Substitutions in a nanobody designed against a minor capsid protein

Target sequence, minor capsid protein: MKWLIDSVIKHLTSNLSPSIMFAPIKVDLLDIGTNNTPKKSIAIRMTPSALGEQYLKGEIINKQFQVLVKSDNQLEVNNTAEAIARELNNVHKRSFNTIDGSYTLSLLNVYVEPNFVEKTAANEYVYTAIFKAELYEDE

Starting nanobody sequence, numbered sequentially along the chain: EVQLVESGGGLVQPGRSLTLSCAASGFTFSIAWMGWYRQAPGKQRELVAAIFGGLTDYADSVKGRFTISRDNAKNSIYLQMNSLRPEDTALYYCAAWPLLPTPSAYWGQGTQVTVSS

Predicted starting complex, target first:
Amino acid sequence: MKWLIDSVIKHLTSNLSPSIMFAPIKVDLLDIGTNNTPKKSIAIRMTPSALGEQYLKGEIINKQFQVLVKSDNQLEVNNTAEAIARELNNVHKRSFNTIDGSYTLSLLNVYVEPNFVEKTAANEYVYTAIFKAELYEDE
Amino acid sequence: EVQLVESGGGLVQPGRSLTLSCAASGFTFSIAWMGWYRQAPGKQRELVAAIFGGLTDYADSVKGRFTISRDNAKNSIYLQMNSLRPEDTALYYCAAWPLLPTPSAYWGQGTQVTVSS
């Protein structure tokens, strides 16, 4: 599902300003500060989940992914988490395609609204949201 | 270094219960997805249960019988397995997705669960 994640990253970086997207989105990596030196980081990852239903003429794939947002400025983190959630809610199949065109996004929704996770030892605030994507395999 | 240490496996009769434990270290536990996978001989490893904060997910074959739980104070997850069946026989692995550079997922060595008369 690397193509789904890459498509989501491209969509976010294309539609949200650099001031909102205050750090590059990293796949499967959240850079956490050390020795009281905070870091800004935005991470995206697939969540462990069951596969979706399959139909005879096509495959419906249900996938979940998580976004985590971290900075030492809690207002900044909350604003970015909310903007990402707004941008990735009620997204229908004509909004973007996968990078390779193998799947069509049917619907993308917020599954878990932005919420506080923890304050790190380096005084960083972590917020998260979880999204559900319904995909059709082309043909 | 990331360490995942499973315990609690064993031989048990059908219909009985067993609790698996996994102690974790070497990463920020609170931001990690944690889970249990199992692998029976000759089969692919399959997800049994996963947990992040208060969110849980289960394989259909274990829903209603198995419960995953998490204790952040002890950096541990648990799998309560009730109404065990012979088809639950497998090597059970603790897994973590801690958002570290590589690998994206970490695995324990596994604990054997055998359900037979």

All structures and binding outcomes described here are computational estimates, and none has been measured.

Trial 1 changes binder Thr28 to Tyr and Ala32 to Trp, both in CDR1. The variant shows far poorer predicted binding than the starting design, which serves as the template. Thr28 rests against target Ile32, and Ala32 only grazes target Arg45. The variant cannot be placed reliably on the target. Two large rings may crowd this loop, but their effects cannot be separated.

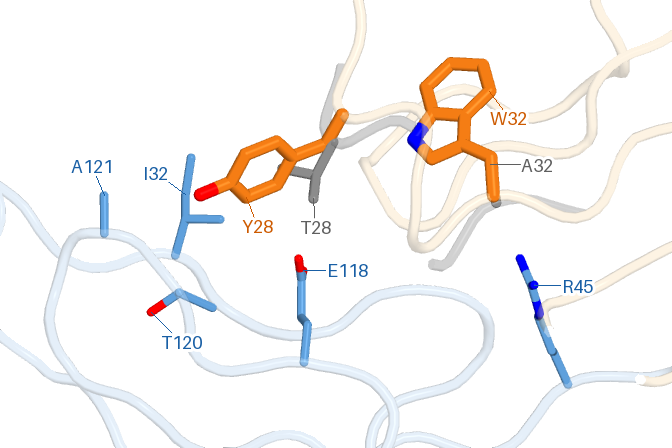
Thr28 to Tyr and Ala32 to Trp, with old side chains in gray, new ones in orange and target residues, including Ile32 and Arg45, in blue. Each close-up shows one of several predicted models, with close polar atoms joined by dashes; some don't hold up in repeat predictions, and the text doesn't count them.

In trial 2, after Ser104 to Arg in CDR3, the binder is predicted to hold the target far more loosely than the template does. The small serine lies against target Asp28. Although arginine could in principle pair with that carboxylate, no dependable model of the complex emerges, and the contacts leave the loss unexplained.

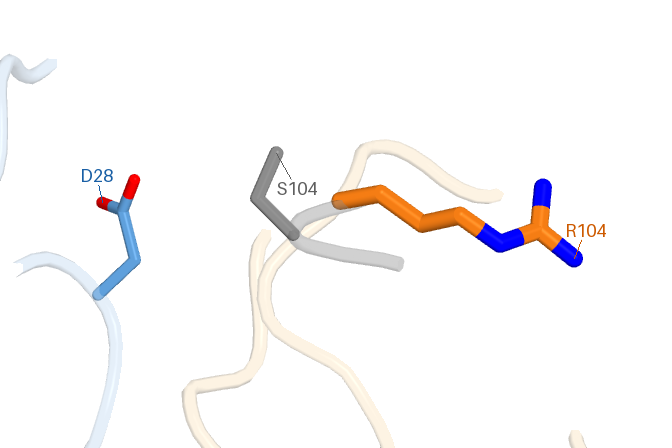
Ser104 to Arg beside target Asp28.

In trial 3, Trp97 to Glu in CDR3 greatly reduces computed binding. Trp97 packs against target Pro48 and makes a backbone hydrogen bond to target Arg45, whereas the variant's placement is uncertain. Proline rings pair well with aromatic faces, and a charged glutamate is probably a poor replacement for that surface.

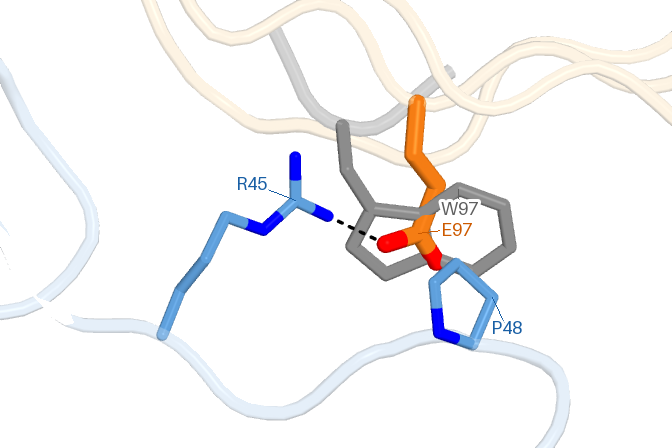
Trp97 to Glu with target Arg45 and Pro48.

Trial 4 combines Ser30 to Arg in CDR1 with Trp97 to Asp, and the variant is predicted to be strongly affinity-lowering. It has no trustworthy bound structure. Ser30 hydrogen-bonds to target Glu118 in the template, so this polar partner is replaced along with the ring that covers target Pro48. The result is consistent with trial 3, although either substitution could contribute.

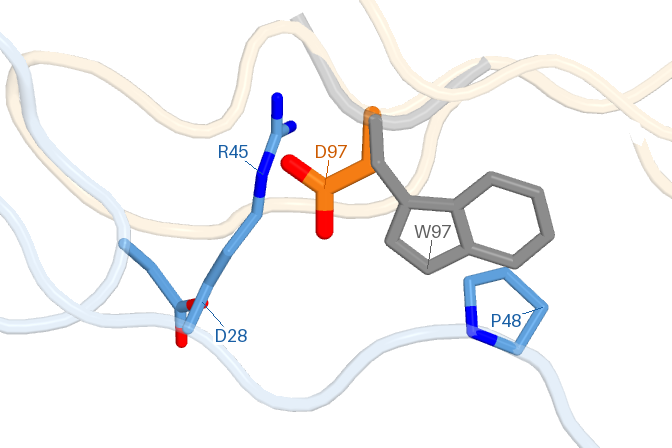
Trp97 to Asp, overlaid on the template's pose, with target Asp28, Arg45 and Pro48.

Trial 5 checks Asp57 to Glu in CDR2 in silico, and it looks like an upgrade. Asp57 brushes target Ser49 and Ala50, and Glu57 extends this light contact to target Pro48 and Gln64. The extra methylene presumably lets the same charge reach a little farther across the surface. This variant becomes the template.

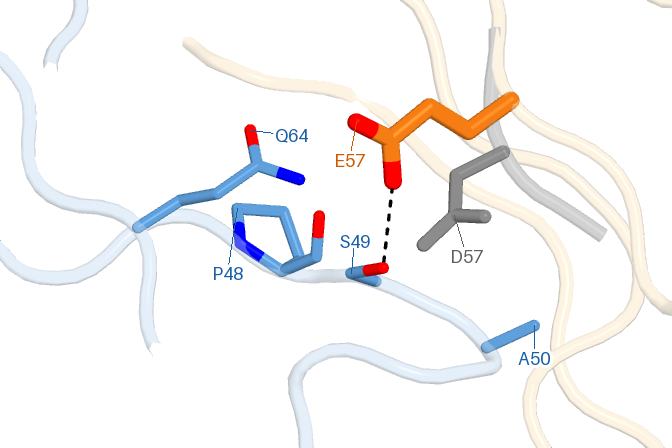
Asp57 to Glu near target Pro48, Ser49, Ala50 and Gln64.

In trial 6, the variant with Leu99 to Asp in CDR3 shows much poorer modelled binding. Leu99 nestles among target Asp28, Leu29, Leu30, Arg45 and Leu68, and shares a main-chain hydrogen bond with target Leu30. The aspartate variant finds no convincing position. Burying a carboxylate among three leucines and beside another acid is likely to be costly.

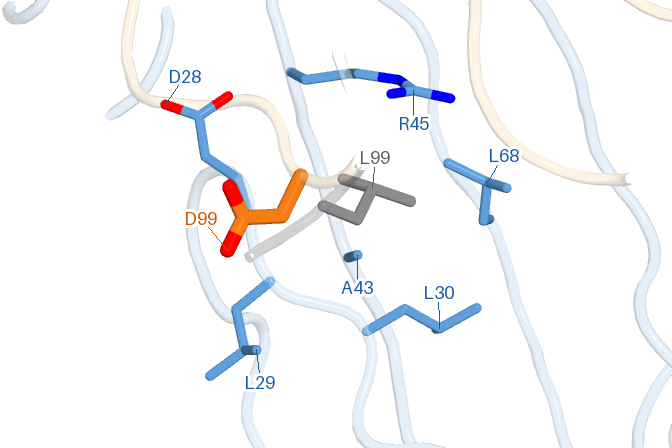
Leu99 to Asp, overlaid on the template's pose, among target Asp28, Leu29, Leu30, Arg45 and Leu68.

In trial 7, after Thr56 to Ala in CDR2 and Ser104 to Lys, the binder is expected to grip more loosely than the template. Neither residue at position 56 touches the target consistently. Ser104 skims target Asp28 in this template, but Lys104 makes no lasting contact. Binder Phe52 gains packing against target Thr128, and binder Pro103 against target Asp28, so the contacts do not readily account for the decline.

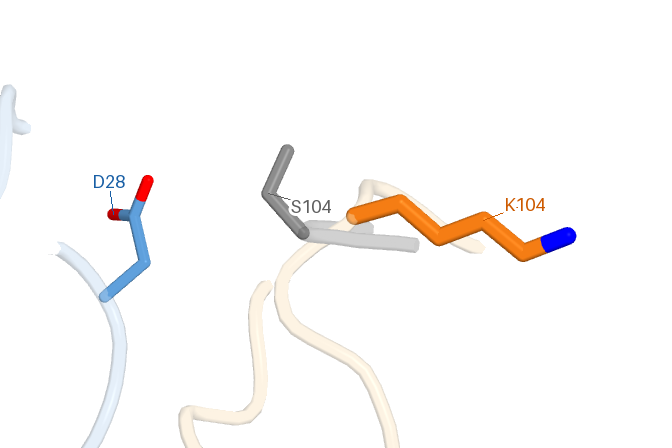
Ser104 to Lys with target Asp28.

In trial 8, binder Glu57 to Asp together with Trp97 to Tyr sharply reduces predicted binding. Asp57 retains only a glancing contact with target Ala50. Tyr97 keeps both the backbone hydrogen bond to target Arg45 and the packing against target Pro48. Undoing trial 5 probably explains part of the loss, and the smaller ring may add to it, but the contacts do not explain its size.

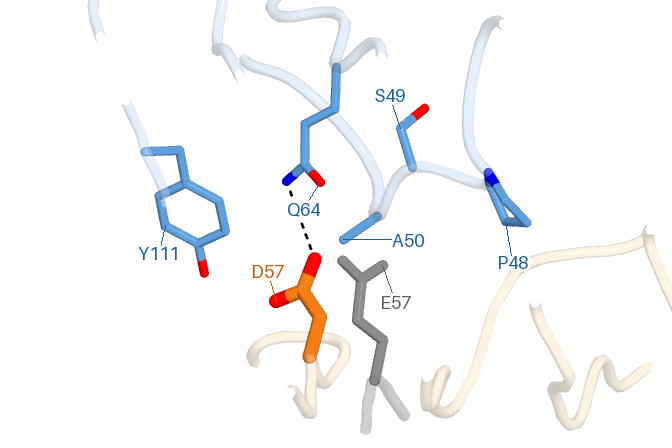
Glu57 to Asp near target Pro48, Ser49, Ala50 and Gln64.

Trial 9 pairs Trp33 to Ile in CDR1 with Pro101 to Trp in CDR3, and the computation classes the variant as strongly affinity-lowering. Trp33 lies across target Arg45, Thr47 and Pro48 and hydrogen-bonds to target Gln66, while Pro101 leans on target Leu29. No reliable complex is obtained. Isoleucine lacks the broad face and NH donor of the indole, and replacing proline may loosen CDR3, so either could be responsible.

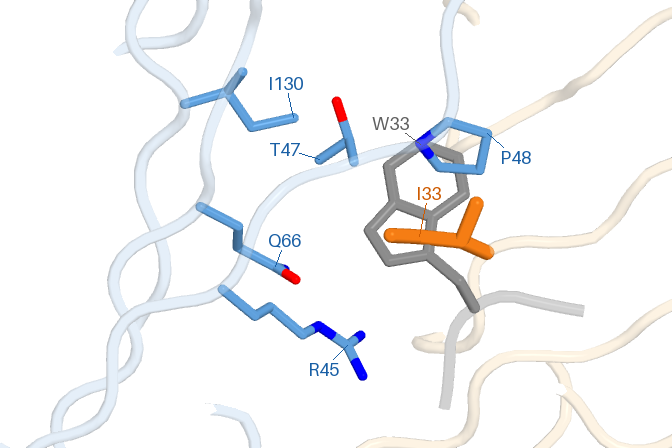
Trp33 to Ile with target Arg45, Thr47, Pro48 and Gln66.

Trial 10 tests Trp33 to Glu with Tyr58 to Met in CDR2, and in silico the pair looks like a large downgrade. The variant's position on the target is unresolved. Because Tyr58 has no persistent target contact, losing the Trp33 ring from target Arg45, Thr47 and Pro48 is the likelier cause, though an indirect effect of Met58 is possible.

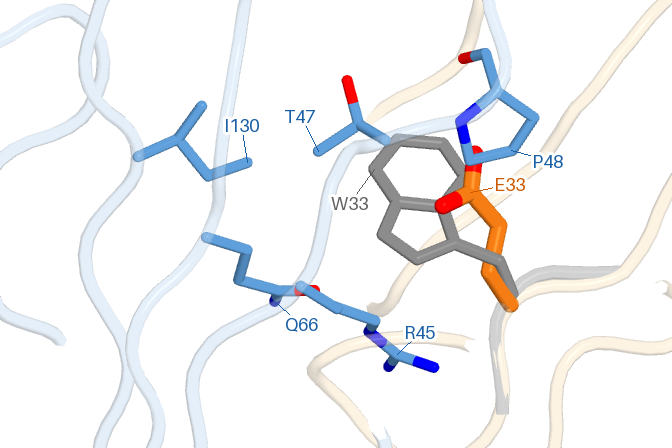
Trp33 to Glu, overlaid on the template's pose, with target Arg45, Thr47, Pro48 and Gln66.

In trial 11, the binder's Glu57 to Tyr variant shows poorer predicted binding. In place of the light contacts of glutamate, tyrosine packs against target Leu51 and hydrogen-bonds to target Gln64. Meanwhile, binder framework residue Leu47 loses its packing against target Ser49. The bulky ring may make its own contacts at the expense of the neighbouring fit.

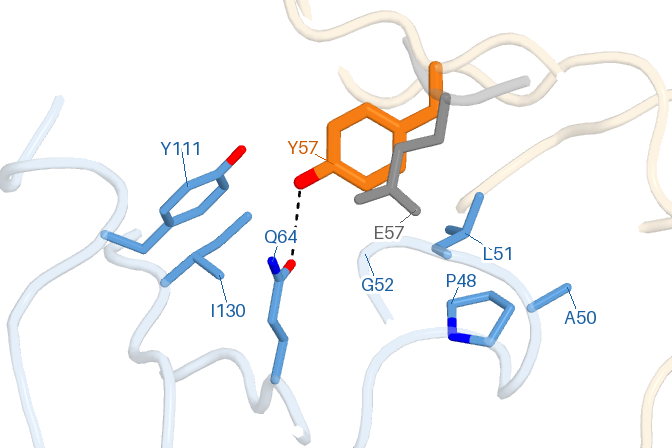
Glu57 to Tyr near target Pro48, Ala50, Leu51 and Gln64.

In trial 12, after Tyr58 to Leu and Leu99 to Val, the binder's modelled hold is looser than the template's. Position 58 still makes no regular contact. Val99 keeps target Leu29 and Leu30 but loses target Asp28, Arg45 and Leu68, as well as the main-chain hydrogen bond. New packing of binder Phe52 against target Thr128 and binder Leu55 against target Ile130 does not compensate. Valine is probably too short for this site, although it is not tested alone.

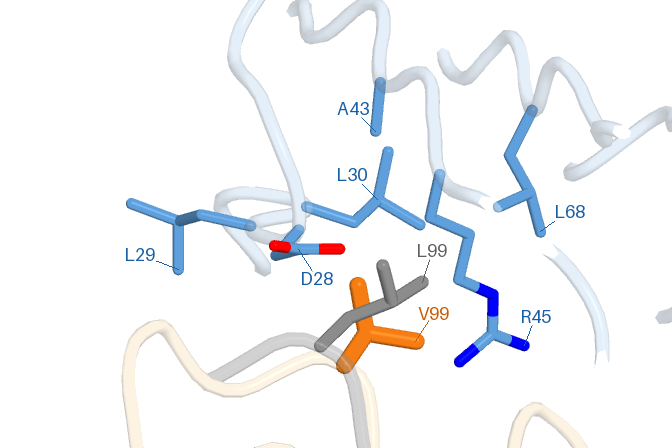
Leu99 to Val among target Asp28, Leu29, Leu30, Arg45 and Leu68.

In trial 13, binder Trp33 to Gln greatly reduces expected binding. No credible bound arrangement is found, and here the loss belongs to position 33 alone. Glutamine could still donate a hydrogen bond to target Gln66, which suggests that the large ring spanning target Arg45, Thr47 and Pro48 is what matters most.

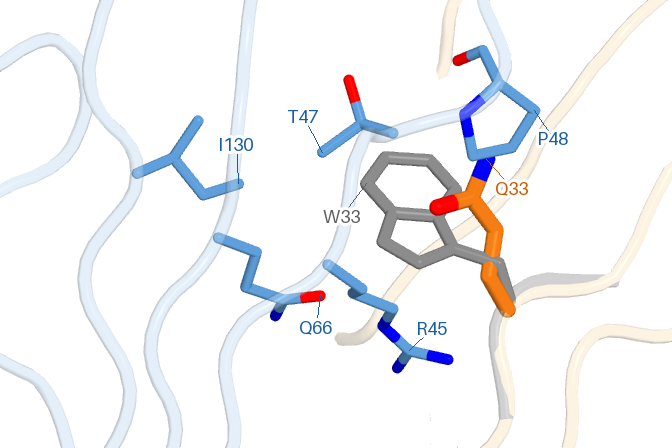
Trp33 to Gln, overlaid on the template's pose, with target Arg45, Thr47, Pro48 and Gln66.

In trial 14, Ile31 to Arg in CDR1 is computed to be strongly affinity-lowering. Ile31 makes a backbone hydrogen bond to target Arg45, and the variant cannot be positioned with confidence. A long cationic side chain may be ill suited to the nearby nonpolar target residues Leu30, Val117 and Val126.

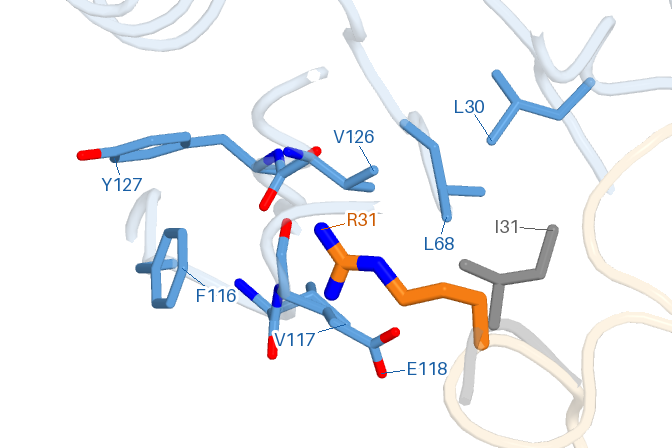
Ile31 to Arg, overlaid on the template's pose, near target Leu30, Leu68, Val117, Glu118 and Val126.

Trial 15 examines Gly53 to Gln in CDR2 with Pro103 to Lys in CDR3, and in silico this looks like a large upgrade. Gly53 has no consistent contact, whereas Gln53 hydrogen-bonds to target Asn115 and to the backbone of target Phe116. Neighbouring binder Phe52 also gains packing against target Thr128. Position 103 has no stable contact before or after. An amide reaching the target strand is the more plausible source of the gain, but neither substitution is isolated. Both join Glu57 in the new template.

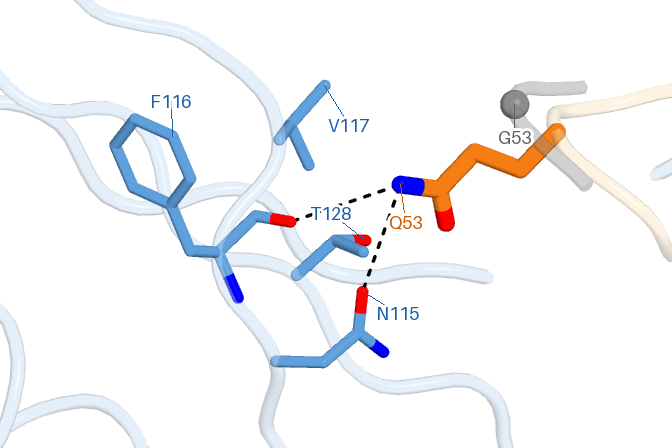
Gly53 to Gln with target Asn115, Phe116, Val117 and Thr128.

In trial 16, the variant with Pro101 to Gly and Thr102 to Pro in CDR3 shows far poorer computed binding. Pro101 sits against target Leu29, whereas Gly101 only brushes target Leu29 and Ile32. Position 102 goes from no regular contact to grazing the same leucine. The binder shifts, bringing its Ile31 against target Val117 and Glu118 and its Leu100 against target Leu30. Binder Ser30 loses its packing against target Glu118, and target Arg45 loses both the Ile31 hydrogen bond and the Trp33 packing. Moving the proline may reshape CDR3 enough to unseat CDR1.

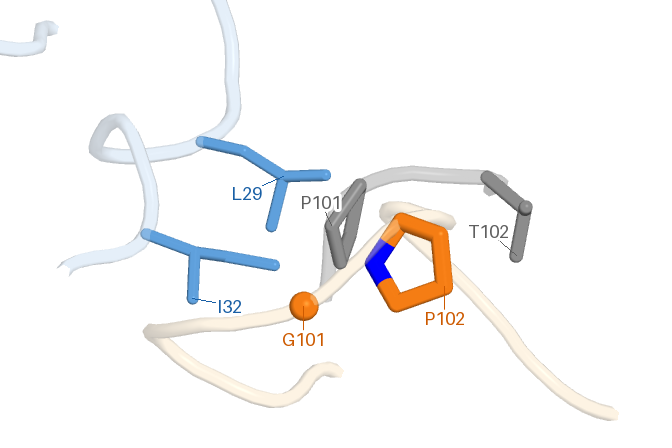
Pro101 to Gly and Thr102 to Pro near target Leu29 and Ile32, with the template overlaid on the variant's pose.

In trial 17, after Ile31 to Leu and Ser104 to Arg, the binder is predicted to hold on about as tightly as the template. Leu31 keeps the contact with target Leu30 and the backbone hydrogen bond to target Arg45, and adds target Ile32 and Val126. Arg104 still touches target Asp28, now with a salt bridge, and reaches target Leu51. Binder Glu57 gains a hydrogen bond to target Gln64. These gains may be offset by lost packing of binder Ser30 against target Glu118 and binder Phe52 against target Thr128. The contrast with trial 2 suggests that the effect of Arg104 depends on the surrounding sequence. The template is retained.

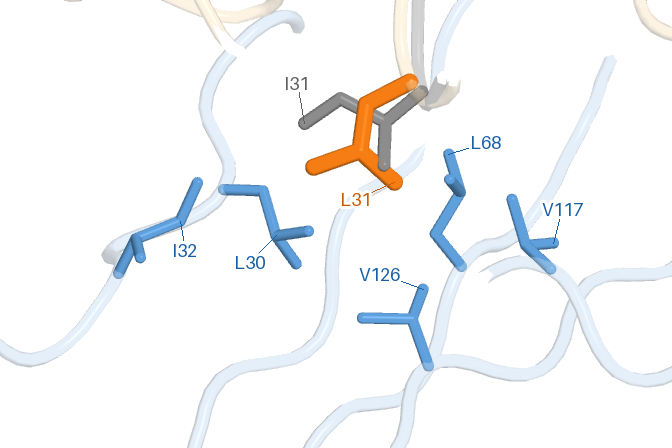
Ile31 to Leu among target Leu30, Ile32, Leu68, Val117 and Val126.

In trial 18, binder Pro101 to Gly on its own greatly reduces modelled binding. Packing against target Leu29 gives way to faint contact with target Leu29, Leu30 and Ile32. Binder Leu100 now meets target Leu30 and Lys70, and binder Ile31 meets target Glu118, but the same CDR1 contacts are lost as in trial 16. The glycine substitution is thus sufficient for a large loss, probably because proline both supplies a nonpolar contact and restrains the loop.

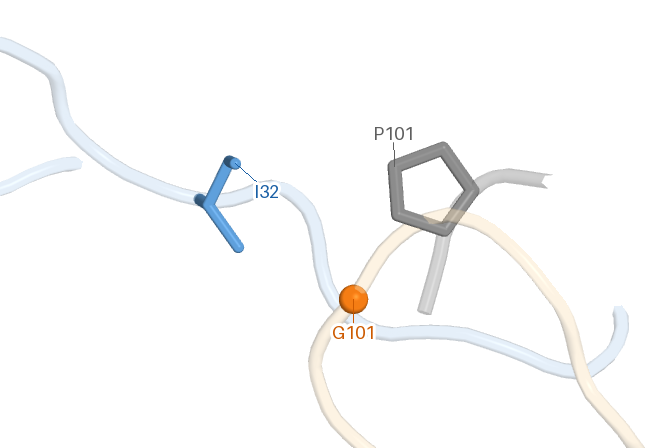
Pro101 to Gly near target Ile32, with the template overlaid on the variant's pose.

The best design overall is that of trial 15, which carries Gly53 to Gln, Asp57 to Glu and Pro103 to Lys. Its predicted binding is far better than that of the starting design, and its interface is modelled with confidence.

Final nanobody sequence: EVQLVESGGGLVQPGRSLTLSCAASGFTFSIAWMGWYRQAPGKQRELVAAIFQGLTEYADSVKGRFTISRDNAKNSIYLQMNSLRPEDTALYYCAAWPLLPTKSAYWGQGTQVTVSS

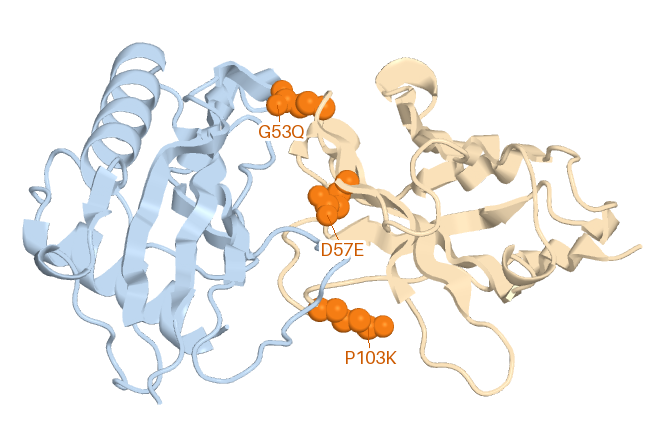
The final complex, with the target in pale blue, the binder in pale orange and the side chains that differ from the start as orange spheres.

Against this target, the predictions favor a binder that preserves an aromatic and aliphatic core. Trp33 covers target Arg45, Thr47 and Pro48 and bonds to target Gln66, and Trp97 offers a second broad ring to that proline. Leu99 fills the site formed by target Leu29, Leu30 and Leu68, with a rigid Pro101 alongside. Binder position 31 appears to suit a branched nonpolar residue, with its backbone bonded to target Arg45. Binder Ser30, Leu47, Ala50, Phe52 and Leu55 also contact the target, but none is varied alone.

The predicted gains come with polar side chains in CDR2: glutamate rather than aspartate or tyrosine at position 57, and glutamine at position 53, tested only with Lys103, reaching target Asn115 and Phe116. The predictions disfavor acids at binder positions 33, 97 and 99, smaller side chains at those sites, arginine at 31 and glycine at 101. No variant with a positive charge at binder position 104 improves on its serine-bearing template, even when a salt bridge to target Asp28 forms.